User: What does this starting nanobody look like against its target, a winged helix DNA-binding protein from Nevskiaceae?

Target: MSPGHDKPAKRARSTVAPTGGALPAPISEAAKEFLDLFYPVHYKIGIGIEDALRGGRLSRHQVAILWLIRSAGEGGRTIPRKEIERSITRWFELRNSAISKTLRGMAREPLSLLEIREHPLSGREREVILTAKGAREIERMVDEGRRFIQTMVNHLSGTEATDGVHFLTRVSSVIDVVQPATKVSAGPPRRKAAKPR

Starting nanobody: QVQLQESGGGLVQAGGSLRLSCAASGSSISEYNFGWYRQAPGKEREQVAGILSNGATVYADSVKGRFTISRDNDTVYLQMNSLKPEDTAVYYCAAKKYFIGFSGAVLRYWGQGTQVTVSS

Backbone model:
């Protein structure tokens, strides 16, 4: 990597009183420091964000379903049930029966966050539609998540926040390149023209 | 439902230029990251350029200085200059969004692809 790399870091690397200008250890030391610090911090931040989104009222799966409808649904409101099943089973390793139970719970009182539209006359996929209450709940989730992050950012200097954003931006771009060429993401459809019949 | 439609591919001489466009439609498009990927016959798909929702860009080493990704509202562009025969591939636009608070939960959508052929 960059040969001019030096870290101003200090106490943890010991204020190696620069005895004759010794330079910090190489990249392998940075990787160890990163593992020791980043992993537990990332885990705690993840728990905090999930807790803020749930608001003491919703399960993690209910939050994920609402988030999915907002992000991928038509008008942020309507989504085919199969899309919920495909995404949620992949992310949480849930069976479709558990997803059905979760959706029914979200549709019933006291939650009443969504409705399920049936298509009994065809094989057409059932749809899941946000209610007005569901739309309000999503707005609360967004607000609470943002507030949680803002609270943490408020403890940083402007420089620390800027450096943090730069770091995360660089890591997010690098991690896409270093991940194995596996089926981690659903690549483009390998559509066989006219499918063999 | 996010839908992506690419255009602008075609045949071009080595040294030439092309501009690819990706029209995105769907809910919350401003929150998605976008990328251009390419896949040559017999090769694995690779990301050549990306643009994050905050505007930051990233490039593969093989295209740095020659390709530029940009975004104007719901359209993402890839300007490709100084094209080489090895740039010949199907180019795909992709949209990606991570869910905050759920590690590993990601939405990813692909366009249909547009062919770029660079003749020597």

Advisor: CDR3 lies against helices, with F99, F102 and L107 covering a largely nonpolar patch that includes target A64, W67, L68 and W91. CDR1 hydrogen-bonds around target R70 and S71, while CDR2 reaches target T169 and S173. Salt bridges join binder E31 to target R70 and binder K96 to target D176. Numbering is sequential along each chain, not an antibody scheme. All structures, gains and losses here are computed estimates, not measurements.

User: What happens with Y98N and Y109K in CDR3?

Advisor: They give a large predicted loss. Y98 only grazes target D176, as Y109 does target A72 and E83, and the variant has no reliable placement. Such light contacts don't explain the result, though the tyrosines may support the loop's shape.

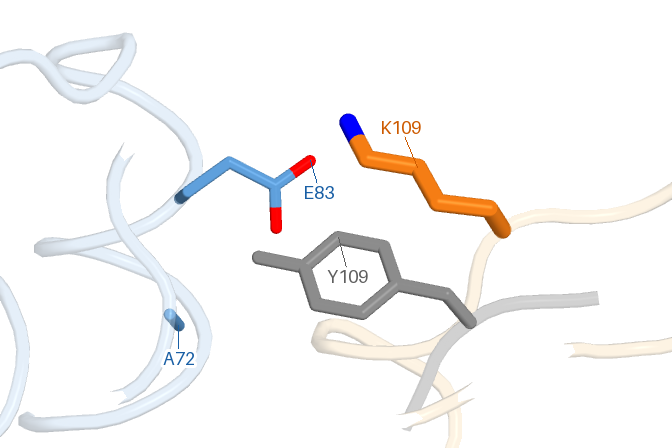
Y109K is shown near target A72 and E83, with the old side chain gray, the new one orange and target residues blue. Only one of the repeated predictions is pictured each time, with dashes for its possible hydrogen bonds; the text goes by what most predictions agree on, which may be fewer bonds.

User: And G104N with V106I, also in CDR3?

Advisor: The predicted loss is large, and the binder's position becomes uncertain. Beforehand, G104 brushes target W91 and the V106 backbone hydrogen-bonds to it. Both replacements add bulk, and losing glycine restricts the backbone, so the loop may no longer fit there.

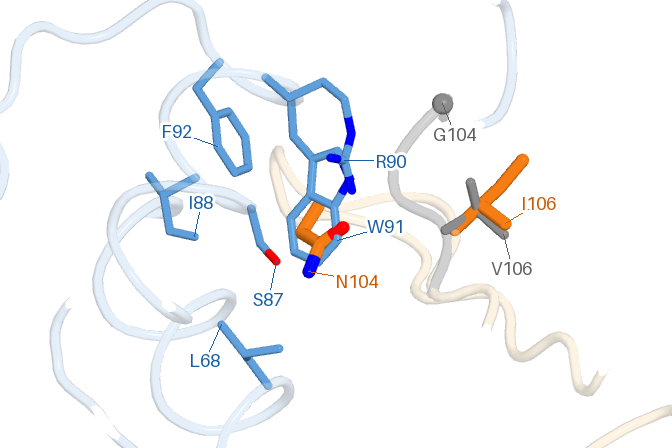
V106I and G104N are overlaid on the earlier pose near target L68, W91 and F92.

User: How about S28R in CDR1 and A105L in CDR3?

Advisor: This pair brings a predicted gain and becomes the working design. R28 keeps serine's hydrogen bond to the target R70 backbone and also lies against that residue, despite their like charges. L105 extends alanine's contact with target W91 to F92. Some contacts go, including binder F102's with target F92. Added nonpolar contact plausibly helps, but neither change is tested alone.

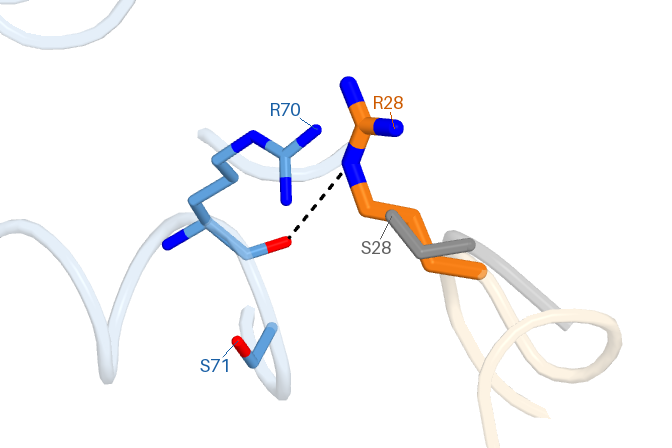
S28R is shown beside target R70 and S71.

User: What do K97L, I100F and L107A do to CDR3?

Advisor: They cause a large predicted loss, with no dependable pose. In the working design, K97 touches target W67 and hydrogen-bonds to S71, I100 skims target I49, and L107 rests on target W67, L68 and W91. Alanine could leave that last patch uncovered, though any of the changes may contribute.

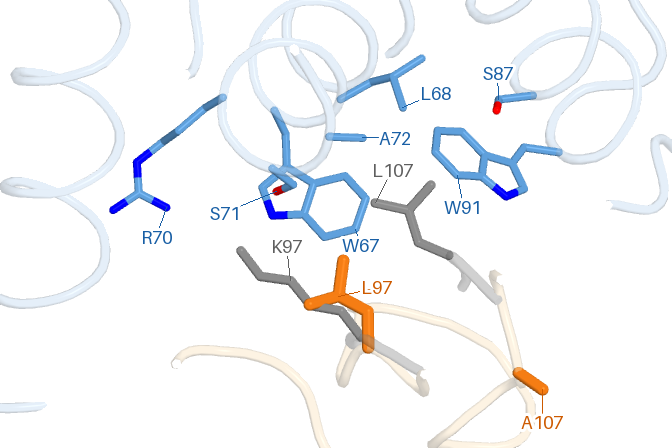
L107A and K97L are overlaid on the earlier pose near target W67, L68, S71 and W91.

User: What about Y98S and L107Q?

Advisor: A large predicted loss follows. Y98 has only marginal contact with target W67, whereas L107 sits against it. The variant cannot be placed reliably, but a polar glutamine would seem ill suited to leucine's greasy surroundings.

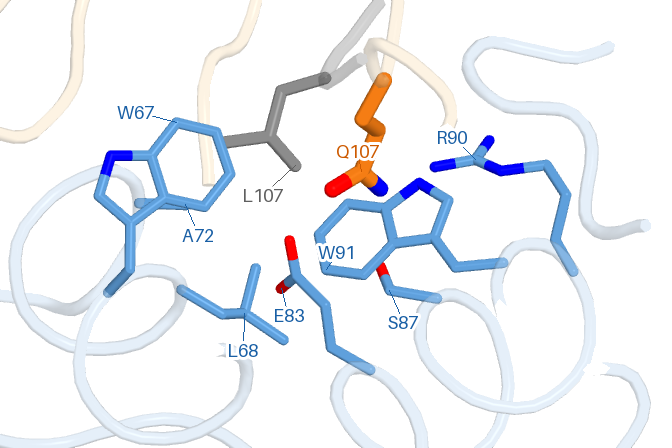
L107Q is overlaid on the earlier pose near target W67, L68 and W91.

User: And S27D in CDR1 with Y59L in CDR2?

Advisor: The result is a predicted loss. Position 27 trades a hydrogen bond to the target G76 backbone for one to G75, while 59 stays at the fringe of target V177. The binder moves, F99 changes partners, and V106 loses its bond to target W91. That rearrangement may matter more than either local contact.

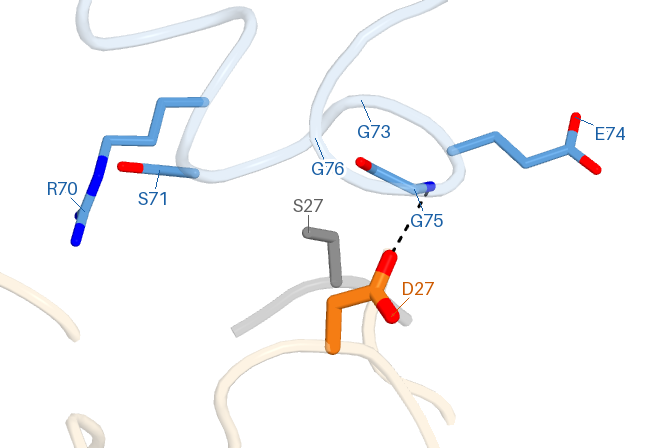
S27D is shown beside target G75 and G76.

User: How does K97R with Y98I fare?

Advisor: It shows a large predicted loss and no trustworthy pose. Arginine keeps a positive charge near target R70 and may fit less well than lysine against target W67 and S71. However, every variant replacing the lightly contacting Y98 has fared badly, so the cause is ambiguous.

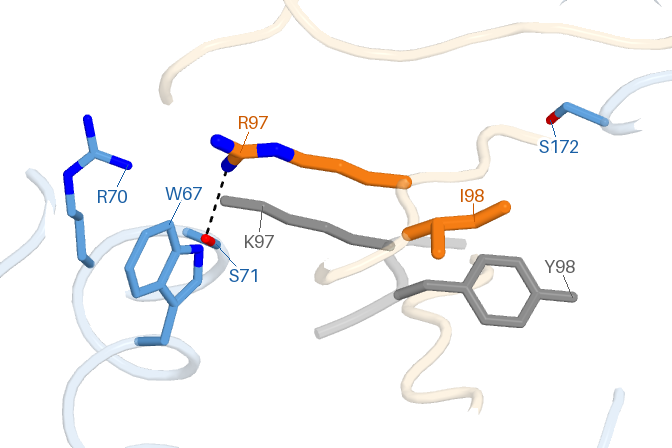
K97R and Y98I are shown near target W67, R70 and S71.

User: What comes of F34L in CDR1 and I100P in CDR3?

Advisor: A predicted gain, and both enter the working design. I100 hardly reaches target I49, whereas P100 sits against target W67. Proline may steady the loop while presenting its ring to the tryptophan. Position 34 has no consistent target contact either way, so any effect there is probably indirect. Binder R28 also gains contact with target S71.

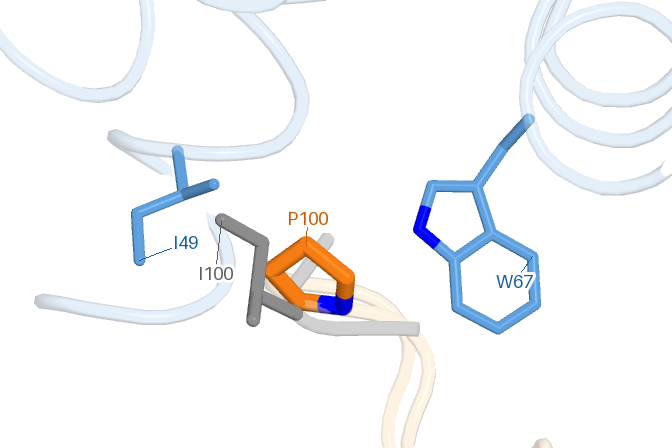
I100P is shown with target I49 and W67.

User: Suppose K97R is paired with F99Y?

Advisor: That yields a large predicted loss, with the placement unresolved. F99 nestles against target V63, A64 and W67, where tyrosine's hydroxyl might lack a partner. Arginine at 97, next to target R70, is also suspect, having now appeared in both this and an earlier losing variant.

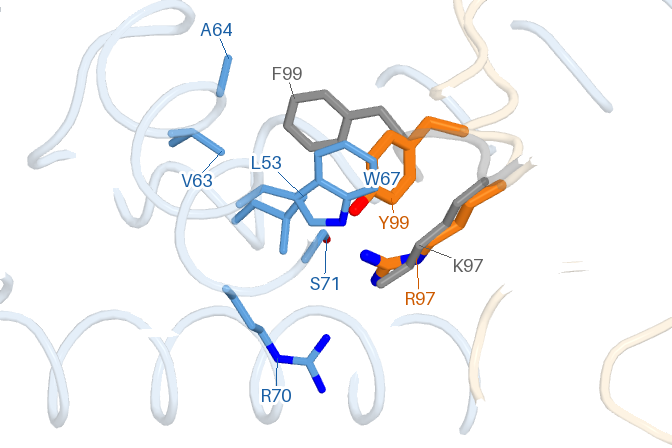
F99Y and K97R are overlaid on the earlier pose near target V63, A64, W67 and R70.

User: And Y59N, K97F and F99L together?

Advisor: They produce a predicted gain and are all carried forward. F97 retains lysine's contacts with target W67 and S71, giving up the hydrogen bond but removing a positive charge near target R70. L99 keeps target A64 and W67 and exchanges V63 for W91. N59, like the tyrosine, only skirts target V177. Elsewhere, the P100 backbone now hydrogen-bonds to target W67, and binder L52 gains target S172 and S173. A better fit around the tryptophan is a reasonable inference, although the credit cannot be divided.

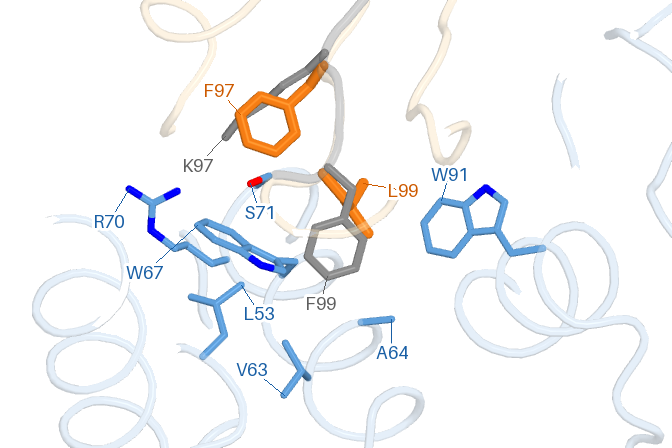
F99L and K97F are shown near target A64, W67, S71 and W91.

User: What about N59L and F97Y?

Advisor: These give a predicted loss. L59 drops asparagine's faint contact with target V177. Y97 keeps the ring contacts and adds a hydrogen bond to target W67, but P100 loses its own bond there, and F102 leaves target A64 and W67. The new bond may come at the expense of the loop's fit.

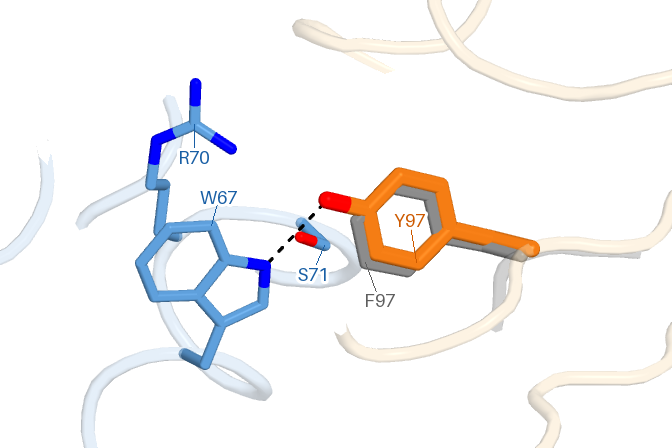
F97Y is shown beside target W67, R70 and S71.

User: How do L52R in CDR2 and G101S in CDR3 turn out?

Advisor: As a large predicted loss, with no credible pose. L52 lies against target T169, S172 and S173, where a long charged side chain may be hard to accommodate. G101 passes lightly by target G46, I49, E50 and L53, and serine could crowd that turn.

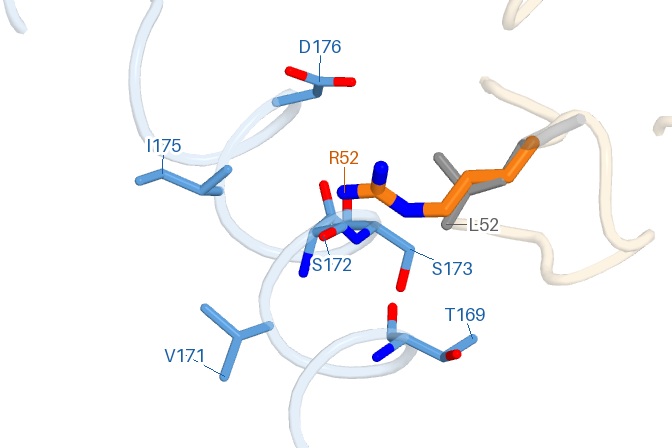
L52R is overlaid on the earlier pose near target T169, S172 and S173.

User: And R28K with L107F?

Advisor: The pair registers a predicted loss. K28 preserves arginine's contacts with target R70 and S71. F107 keeps target L68 but leaves W91 for S87 and I88. The binder settles differently, separating L99 from target W91 and breaking P100's bond to target W67. The ring may be too bulky for leucine's place.

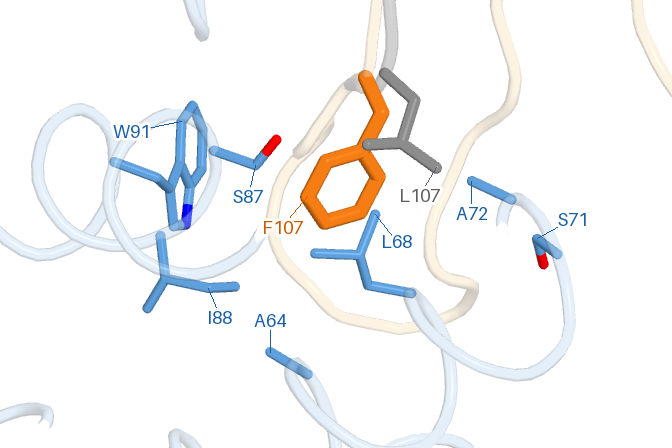
L107F is shown near target L68, S87, I88 and W91.

User: What if F97Y comes with G101A?

Advisor: The outcome is a predicted loss. Alanine makes firmer contact than glycine with target I49 and E50. Yet Y97 again bonds to target W67 while P100's bond disappears and F102 leaves target A64. The repetition points toward the tyrosine hydroxyl, without isolating it.

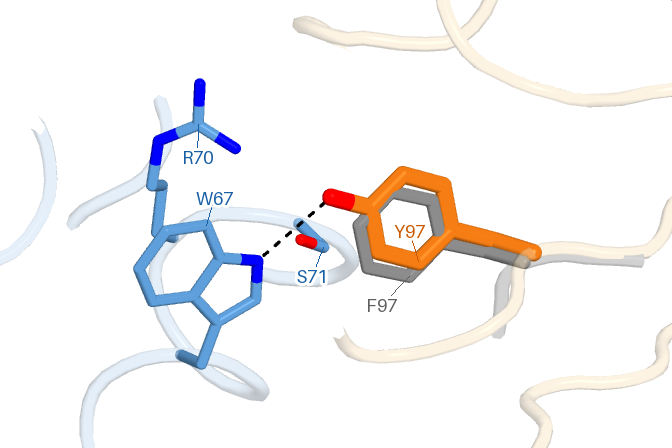
F97Y is shown with target W67, R70 and S71.

User: How about T57Y in CDR2 and F102V in CDR3?

Advisor: Together they bring a predicted loss. Position 57 remains peripheral to target R170 and S173. F102 spans target R60, V63, A64, W67 and F92, but valine reaches only V63 and A64. The shorter side chain probably leaves this pocket underfilled.

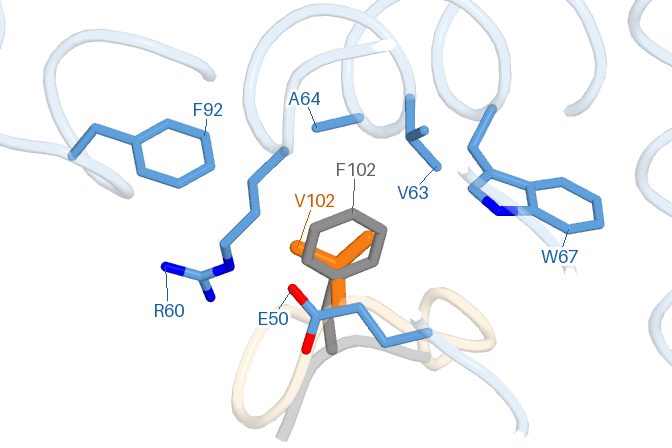
F102V is shown among target R60, V63, A64, W67 and F92.

User: What is the effect of P100I and V106P?

Advisor: A large predicted loss. I100 touches target I49 and W67 but lacks proline's backbone bond to W67. P106, which has no backbone NH, loses valine's bond to target W91. Binder L105 picks up a backbone bond there but gives up its nonpolar contacts with target W91 and F92. The loop seems to loosen around both tryptophans.

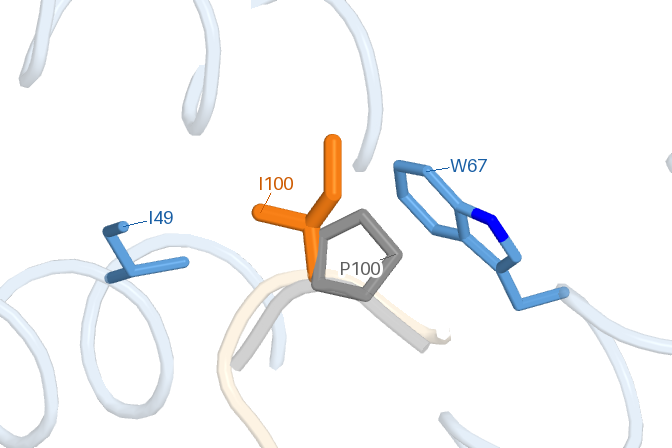
P100I is shown beside target I49 and W67.

User: And L99F with P100F?

Advisor: This combination gives a predicted loss. F99 exchanges target A64 for L68, while F100 adds target I49 but loses the backbone bond to W67. The binder is displaced, and F102 parts from target A64 and F92. Adjacent rings may crowd the loop.

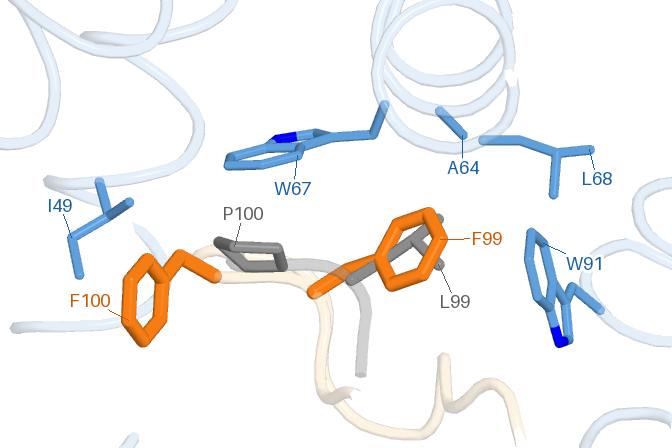
L99F and P100F are shown near target I49, A64, W67, L68 and W91.

User: What about L99F with R28Y?

Advisor: Here too there is a predicted loss. Y28 removes the like charge beside target R70 and still touches it, but loses target S71. F99 again swaps target A64 for L68, with P100's bond and F102's contact with target A64 gone. In this version of the loop, leucine appears to suit its neighbors better.

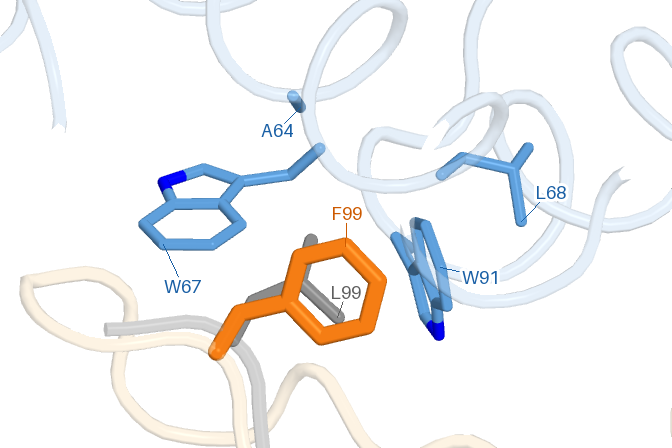
L99F is shown with target A64, W67, L68 and W91.

User: Which design comes out best overall?

Advisor: The working design carrying S28R, F34L, Y59N, K97F, F99L, I100P and A105L. It shows a large predicted gain over the start, with a confidently modelled interface.

Final nanobody: QVQLQESGGGLVQAGGSLRLSCAASGSRISEYNLGWYRQAPGKEREQVAGILSNGATVNADSVKGRFTISRDNDTVYLQMNSLKPEDTAVYYCAAKFYLPGFSGLVLRYWGQGTQVTVSS

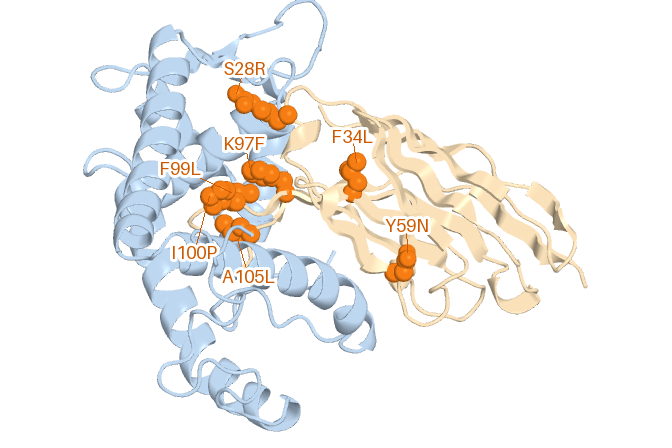
The final complex has the target pale blue, the binder pale orange and side chains differing from the start as orange spheres.

User: So what does this target want from a binder?

Advisor: The predictions favor a closely fitted, nonpolar CDR3 around target W67 and W91. That means phenylalanine at binder 97, leucine at 99, 105 and 107, proline at 100, and a large ring at 102 reaching from target R60 to F92. The best design also keeps backbone hydrogen bonds from P100 to target W67 and from V106 to target W91.

Around that core, it places binder R28 against target R70 and S71, and binder L52 against target T169, S172 and S173. It retains the salt bridges from binder E31 to target R70 and binder K96 to target D176.

The predictions disfavor variants with arginine or tyrosine at binder 97, a smaller side chain at 102, or a small, polar or aromatic one at 107. Those replacing Y98, G101, G104 or V106 also lose. Because the changes come in groups, these preferences are inferences, but they suggest that an extra contact is a poor trade when it disturbs the loop's fit around the two tryptophans.